The starting design was a 65-residue helical minibinder that lay against the strands and neighboring loops of its target, a DUF3788 domain-containing protein from Enterococcaceae. All structures here were computed, so every effect on binding is a prediction and not a measurement.

Target sequence: MSLSIFDDKTLMPTDALVERHCNHQQYELWQAIRQLINESYPKITEEWKFYSKKAGWSLVIKSNKRTLIYLIPAQDTIKVNFVFGQKATEVILKENFSVTVQESLKEATSYAEGRPIMFDIVDHEDVDEVRRLLAIKYTN

Starting binder sequence: QETEEEALLKRLYRLVKKAAGKNGKMSAADVTVLYLKFSEILKRAEKNGDPESVLAEIEEDLEEQ

This is the structural model for those sequences.
């Protein structure tokens, strides 16, 4: 079973396919994140990227060519990835973020390219947390 | 002492790095993100079954690239 529900290298997903394969709440949350980004940041591009058969397709969202976030239409949920540098990590750990985000970041391996985290989006409180993380990503 | 999970994750990281070297188009950020995606799959396999078989499937997946 692939991480993303879209595992066919030859079939790049579309918004219509995401809507068809997600339930109503998942699709609403998916759209809420995309809308938030488009309203908040300049020069937004969205690009579907196929990582492998097991990982599947993810939607990569950039502002002015800089990656902000990865969105994954996963089995039974929406997931997001962030990669944070040291400065952003320090800011996040000083602020009032969820236990999930703080523990994920503390436990992440610090690679030269940053600390990757992944978590589920199950309600609008999670979307609000994404909004706050995006602000830190964008400015650090 | 290294746990079985830690050993599996180290093996996974090496597989992803090796595949990234062969691809030549994978950025350092892409390597990190791909490793994260596979580590999630492997953690689920550990809960539900034999993670060794899932790791072998990941290796085959990377070789088909």
């Amino acid at each position: 079973m692939s991480l993303s529900i879209f595992d066919d290298k030859t079939l790049m997903p579309t918004d219509a396919l995401v809507e068809r394969h997600c339930n109503h709440q998942q699709y609403e949350l998916w759209q809420a994140i995309r809308q938030l980004i488009n309203e908040s940041y300049p020069k937004i591009t969205e690009e579907w990227k196929f990582y492998s058969k097991k990982a599947g397709w993810s939607l990569v969202i950039k502002s002015n060519k800089r990656t902000l976030i990865y969105l994954i239409p996963a089995q039974d949920t929406i997931k997001v990835n962030f990669v944070f540098g040291q400065k952003a990590t320090e800011v996040i750990l000083k602020e009032n973020f969820s236990v999930t985000v703080q523990e994920s970041l503390k436990e992440a391996t610090s690679y030269a390219e940053g600390r990757p985290i992944m978590f589920d989006i199950v309600d609008h409180e999670d979307v609000d947390e994404v909004r706050r993380l995006l602000a830190i990503k964008y400015t650090n | 002492q290294e746990t079985e999970e830690e050993a599996l994750l180290k093996r996974l990281y090496r597989l992803v790095k090796k595949a990234a070297g062969k691809n030549g188009k994978m950025s350092a950020a892409d390597v990190t993100v791909l490793y994260l995606k596979f580590s999630e799959i492997l953690k689920r396999a550990e809960k539900n079954g034999d993670p060794e078989s899932v790791l072998a499937e990941i290796e085959e997946d990377l070789e088909e690239q």

The binder's second helix formed most of the interface. Its V33 rested on target Y51 and Y70, its L36 covered target P116, I117 and M118, and its K37 hydrogen-bonded to target S58 and N81. From the third helix, E57 and D61 engaged the lysine-rich target loop around K54, while Y13 of the first helix met target Y111. This design was the first baseline, meaning the best design so far, on which mutations were made and against which they were judged.

The first design combined F to Q at position 38 with R to Y at position 44 and was predicted to bind far worse. In the baseline, these second-helix residues had different roles: F38 lay against target K54, while R44 only grazed target M1, S2 and L3. The mutant could not be placed reliably on the target, and this design alone could not show which mutation was responsible.

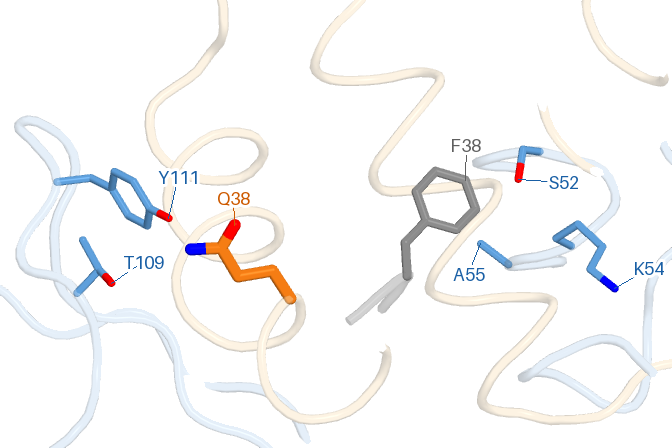
F to Q at position 38 is overlaid on the baseline pose, with the old side chain gray, the new one orange, and target residues including S52, K54 and A55 blue. Throughout, dashed lines are the polar contacts of just the one model drawn; only those that persist from model to model count as bonds in the text.

R to Y at position 44, made alone, was also predicted to bind far worse. Again no dependable binding arrangement emerged, so tyrosine was enough to cause a large loss without the change at position 38. A rigid ring may have fitted poorly beside the target's N-terminus, although the faint contacts of the original arginine did little to explain so large an effect.

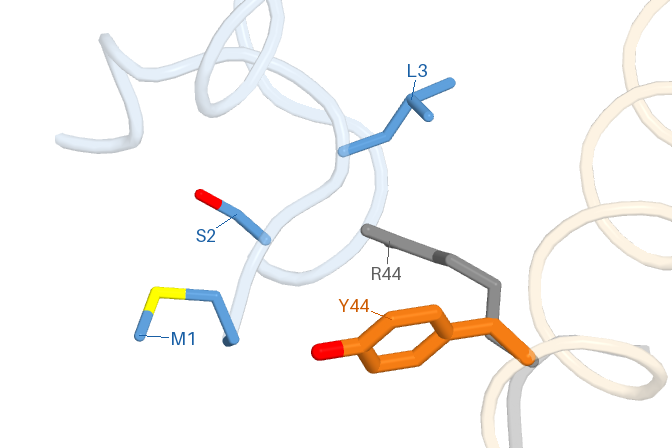
R to Y at position 44 is overlaid on the baseline pose beside target M1, S2 and L3.

With L to E at position 36, the design was predicted to bind about as well as the baseline, which stayed in place. This second-helix leucine had covered target P116, I117 and M118, and glutamate still reached P116 and M118, though binder T32 no longer rested on target E113. Glutamate has a nonpolar stem below its charged tip, and that stem plausibly stood in for part of the leucine.

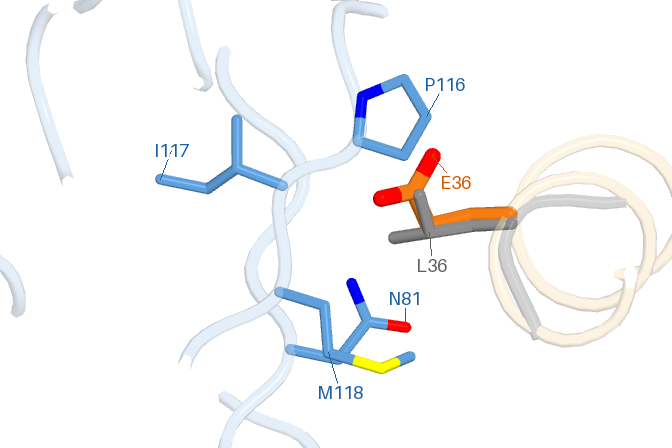
L to E at position 36 is shown with target N81, P116, I117 and M118.

Changing L to T at position 36 gave a design predicted to bind far worse. Leucine's fit against the target strand from P116 to M118 gave way to a complex too uncertain to interpret. Threonine branches right next to the backbone and is less favorable in a helix than leucine or glutamate, so it may have unsettled the main binding helix.

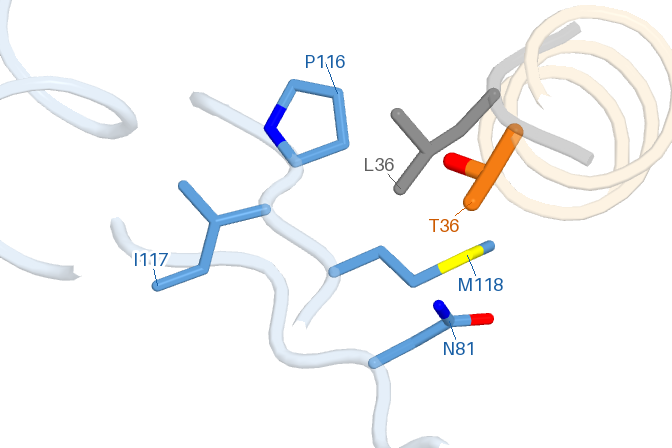
L to T at position 36 is superimposed on the baseline pose near target P116, I117 and M118.

The next design paired L to Y at position 36 with E to Y at position 57, and it was predicted to bind far worse. Binder L36 had lain on the nonpolar patch around target M118, and E57 had formed a salt bridge with target K54. The mutant had no trustworthy placement. Crowding at the patch, loss of the charge pair, or both could have been responsible.

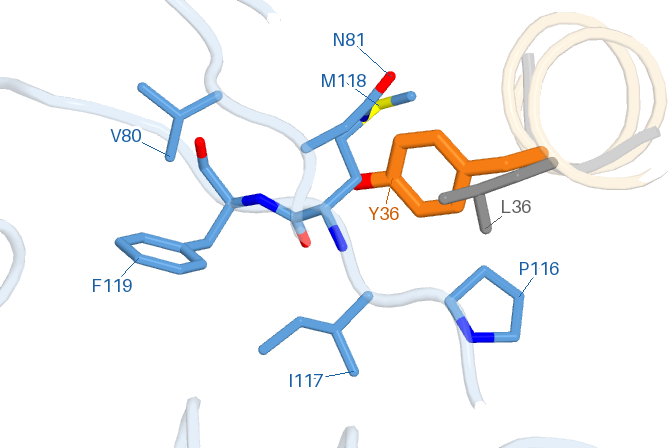
L to Y at position 36 is laid over the baseline pose among target residues including N81, P116, I117 and M118.

After L to A at position 36, predicted binding was about the same, and the mutation was not kept. Of leucine's partners, alanine reached only target P116. Binder T32 gained contact with target V83 but lost its hydrogen bond to target E113, and binder E5 and E40 came near like charges on target E107 and D120. Full coverage of the patch was apparently dispensable when the replacement was small and well suited to a helix.

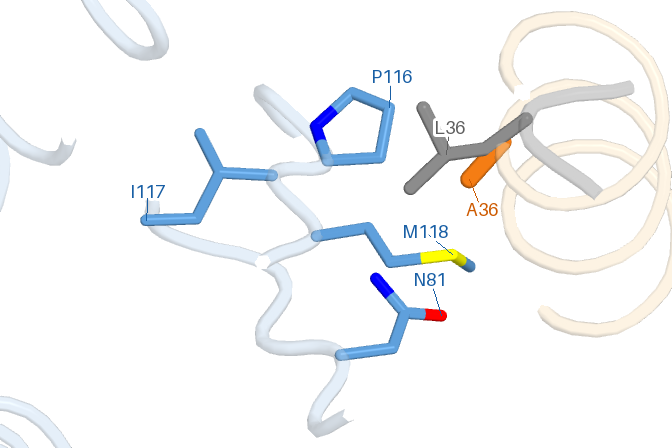
L to A at position 36 appears beside target N81, P116, I117 and M118.

A design carrying D to L at position 61 was predicted to bind far worse. From the third helix, the aspartate had nestled against the target loop, hydrogen-bonding to S52 and to the backbone of K53 and K54. With leucine, the binder's position became uncertain. A carboxylate can accept hydrogen bonds from exposed backbone NH groups and a hydrocarbon cannot, which probably accounted for the loss.

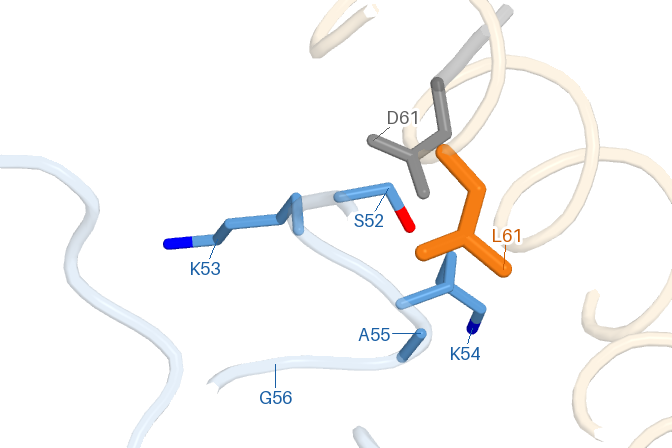
D to L at position 61 is overlaid on the baseline pose at target S52, K53 and K54.

Mutating E to K at position 57 produced a design predicted to bind far worse. The third-helix glutamate had paired with target K54, and no reliable complex was obtained after the charge reversal. The likely problem was repulsion, since the new lysine would have faced a target loop already carrying K53 and K54.

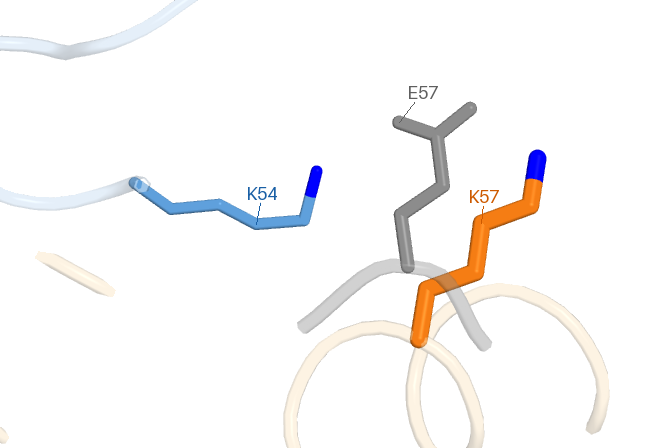
E to K at position 57 is shown with target K54.

With D to G at position 61, the binder was predicted to bind far worse. Glycine had no side chain to replace the hydrogen bonds to target S52, K53 and K54, and the model settled on no convincing pose. Glycine can also loosen a helix, but the similar result with leucine pointed to the missing aspartate as the common cause.

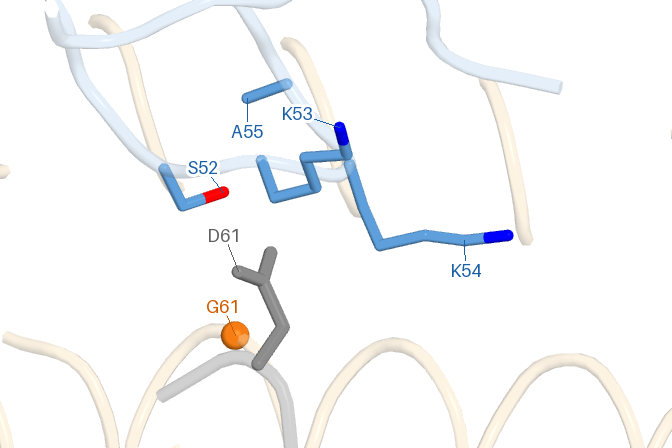
D to G at position 61 is superimposed on the baseline pose near target S52, K53, K54 and A55.

K to D at position 37 came together with R to L at position 44, and the design was predicted to bind far worse. Binder K37 had stretched past target L3, Y51 and A55 to hydrogen-bond with S58 and N81, whereas R44 only brushed the target's N-terminus. New contacts could not be assigned with confidence. Aspartate may have been too short for those polar partners, but position 44 had already proved sensitive, so neither mutation could be singled out.

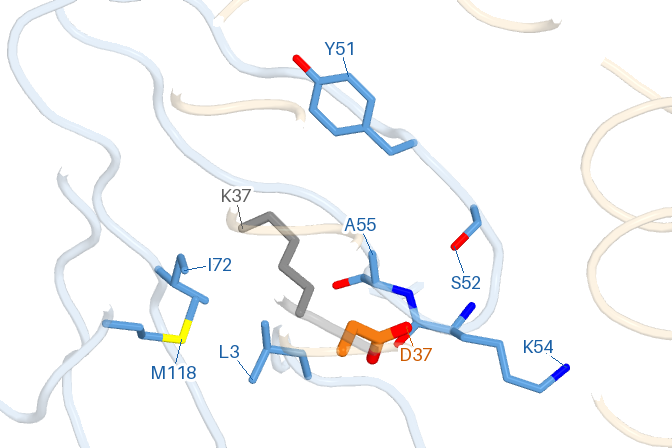
K to D at position 37 appears among target residues including L3, Y51, A55 and I72.

The design with L to N at position 34 was predicted to bind far worse. This second-helix leucine had leaned on target Y51, and the asparagine version found no well-defined place on the target. A short polar amide is a poorer partner for an aromatic ring and a poorer helix former, and either property could have mattered.

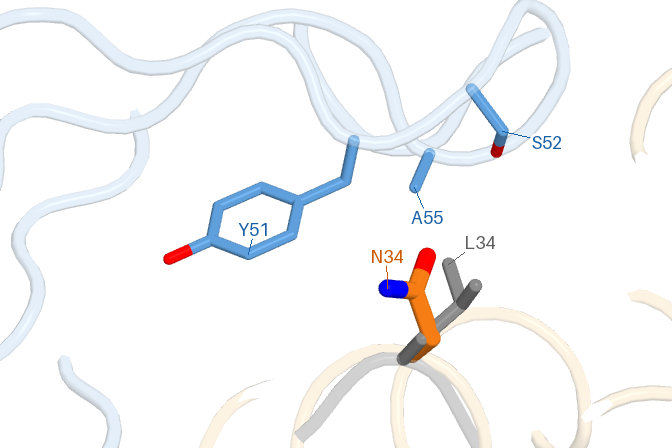
L to N at position 34 is shown near target Y51, S52 and A55.

Changing K to Q at position 37 gave a design predicted to bind better. Glutamine kept the contact with target L3 and the hydrogen bond to N81, and it touched I72 while giving up Y51, A55 and S58. Nearby, target Y51 gained hydrogen bonds from binder D30 and the backbone of binder K25, along with a contact from binder M26. The salt bridges from binder D30 and E40 to target K49 and K79 were lost, as was the hydrogen bond from binder T32 to target E113. A neutral amide probably suited this partly nonpolar site because it could hydrogen-bond without burying a charge. This design became the baseline.

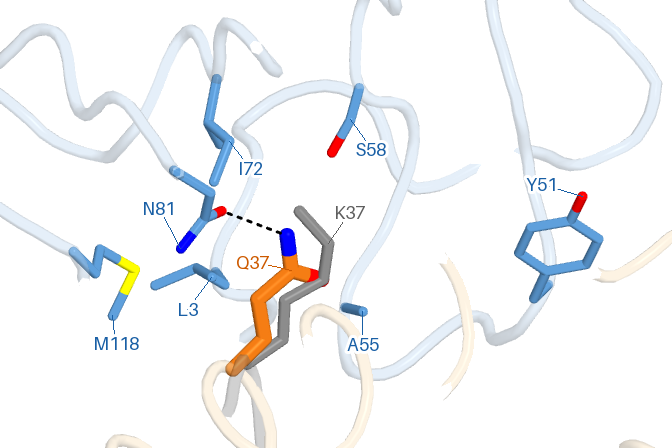
K to Q at position 37 is shown among target residues including L3, S58, I72 and N81.

A to K at position 29 left predicted binding essentially unchanged and was not carried forward. Near the start of the second helix, alanine had only skimmed target Y70 and V83. Lysine made fuller contact with V83 but brought its charge close to target K137, so the added packing and the repulsion may have offset each other.

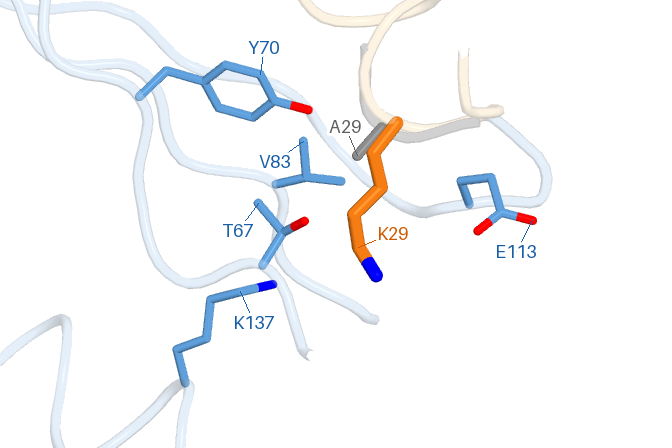
A to K at position 29 appears with target residues including Y70, V83 and K137.

With K to D at position 25, the design was predicted to bind about equally well, and the baseline stood. The backbone of this binder loop residue had hydrogen-bonded to target Y51, whereas aspartate made only glancing contact with target K49 and Y51. Binder Q65 also lost touch with target S52. Tolerance of a charge reversal suggested that position 25 contributed little.

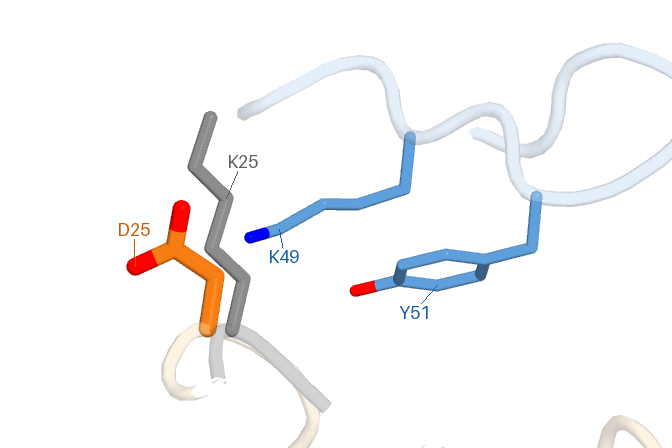
K to D at position 25 is shown beside target K49 and Y51.

The next design joined I to L at position 41 with V to E at position 54 and was predicted to bind far better. On the second helix, L41 lay against target K54 as isoleucine had. On the third, valine had made no lasting contact, but the new binder E54 formed a salt bridge with target K54, and binder D61 gained packing against that same lysine. The added charge pair was an appealing explanation, although neither mutation was tested alone and leucine's different shape could also have helped. Both entered the baseline alongside Q37.

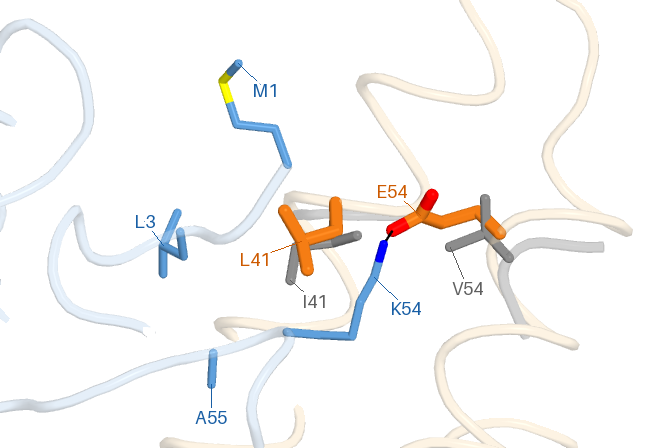
I to L at position 41 and V to E at position 54 are shown with target M1, L3, K54 and A55.

Mutating L to F at position 36 yielded a design predicted to bind far worse. Phenylalanine touched target P116, I117 and M118 just as leucine had, so the contacts did not explain the drop. Together with the earlier tolerance of alanine and glutamate, the result suggested that a bulky, rigid ring fitted this patch poorly.

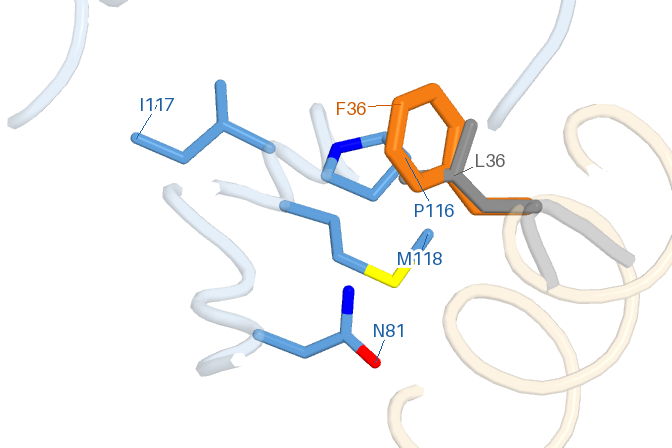
L to F at position 36 appears against target N81, P116, I117 and M118.

A design with D to F at position 61 was predicted to bind far worse. The ring could not reproduce aspartate's hydrogen bonds to target S52 and the backbone of K53 and K54, and the binder could no longer be positioned with any certainty. Leucine, glycine and phenylalanine had all fared alike despite their different sizes, which implied that the site depended on aspartate's polar chemistry.

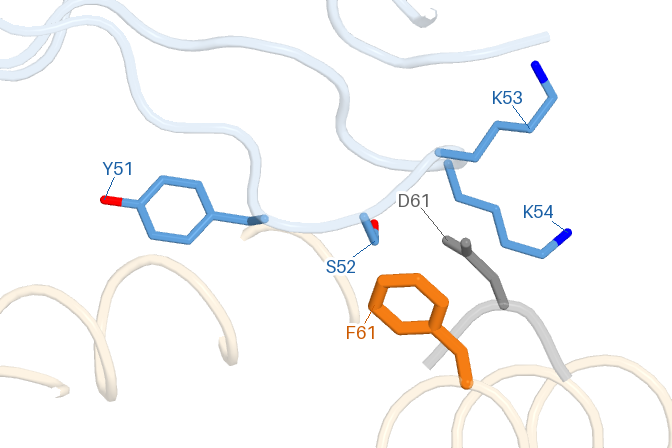
D to F at position 61 is shown at target Y51, S52, K53 and K54.

After F to L at position 38, the design was predicted to bind better. In the current baseline, phenylalanine rested on target S52, whereas leucine lay against target K54 and A55. Binder Q37 also gained a hydrogen bond to target S58, and binder Q65 met target Y51. The smaller nonpolar side chain may have let the second helix sit more snugly against the loop. L38 was added to the baseline.

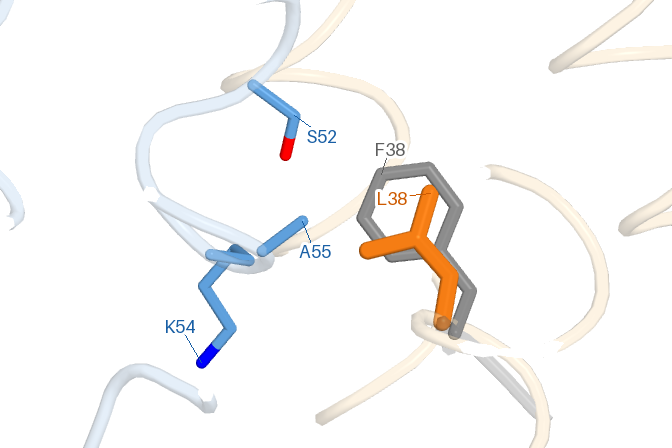
F to L at position 38 appears beside target S52, K54 and A55.

E to F at position 57 made little difference to predicted binding and was not retained. The salt bridge to target K54 disappeared, and phenylalanine found no consistent partner. With binder E54 and D61 available to that lysine, E57 may have become redundant. Removing a negative charge was also a milder electrostatic change than the earlier reversal to lysine, though the two were tested on different baselines.

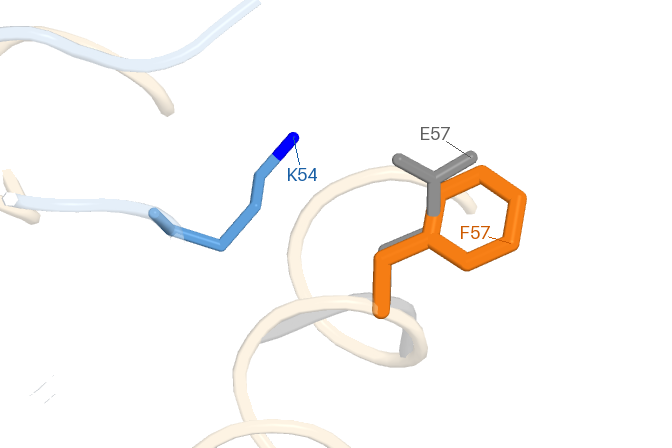
E to F at position 57 is shown with target K54.

The best design overall carried K to Q at position 37, F to L at position 38, I to L at position 41 and V to E at position 54. It was predicted to bind far better than the starting design, and its interface was modeled with confidence.

Final binder sequence: QETEEEALLKRLYRLVKKAAGKNGKMSAADVTVLYLQLSELLKRAEKNGDPESELAEIEEDLEEQ

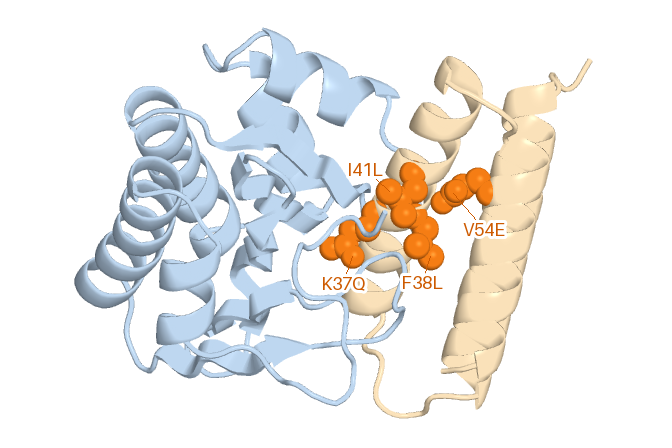
The whole final complex is shown with the target pale blue, the binder pale orange, and the side chains that differ from the start as orange spheres.

Taken together, the predictions favored a binder that surrounded target K54 with both kinds of chemistry a lysine can use: acidic groups for its charged tip and nonpolar groups for its stem. Binder E54 and E57 supplied the salt bridges, while L38 and L41 supplied packing, with the benefit of L41 and E54 established only as a pair. The clearest requirement was aspartate at binder position 61, hydrogen-bonded to target S52 and the adjoining loop backbone.

Along the second helix, the predictions favored neutral, polar glutamine at position 37 to reach target S58 and N81, and leucine over asparagine at position 34. Position 36, facing target P116 to M118, accepted leucine, alanine or glutamate, all good helix formers without a ring. Binder positions 25 and 29 tolerated the changes tried, and position 57 could lose its charge in a design containing E54. The changes to avoid, according to the models, were threonine or an aromatic ring at position 36, tyrosine at position 44, a positive charge at position 57, and giving up the hydrogen-bonding carboxylate at position 61.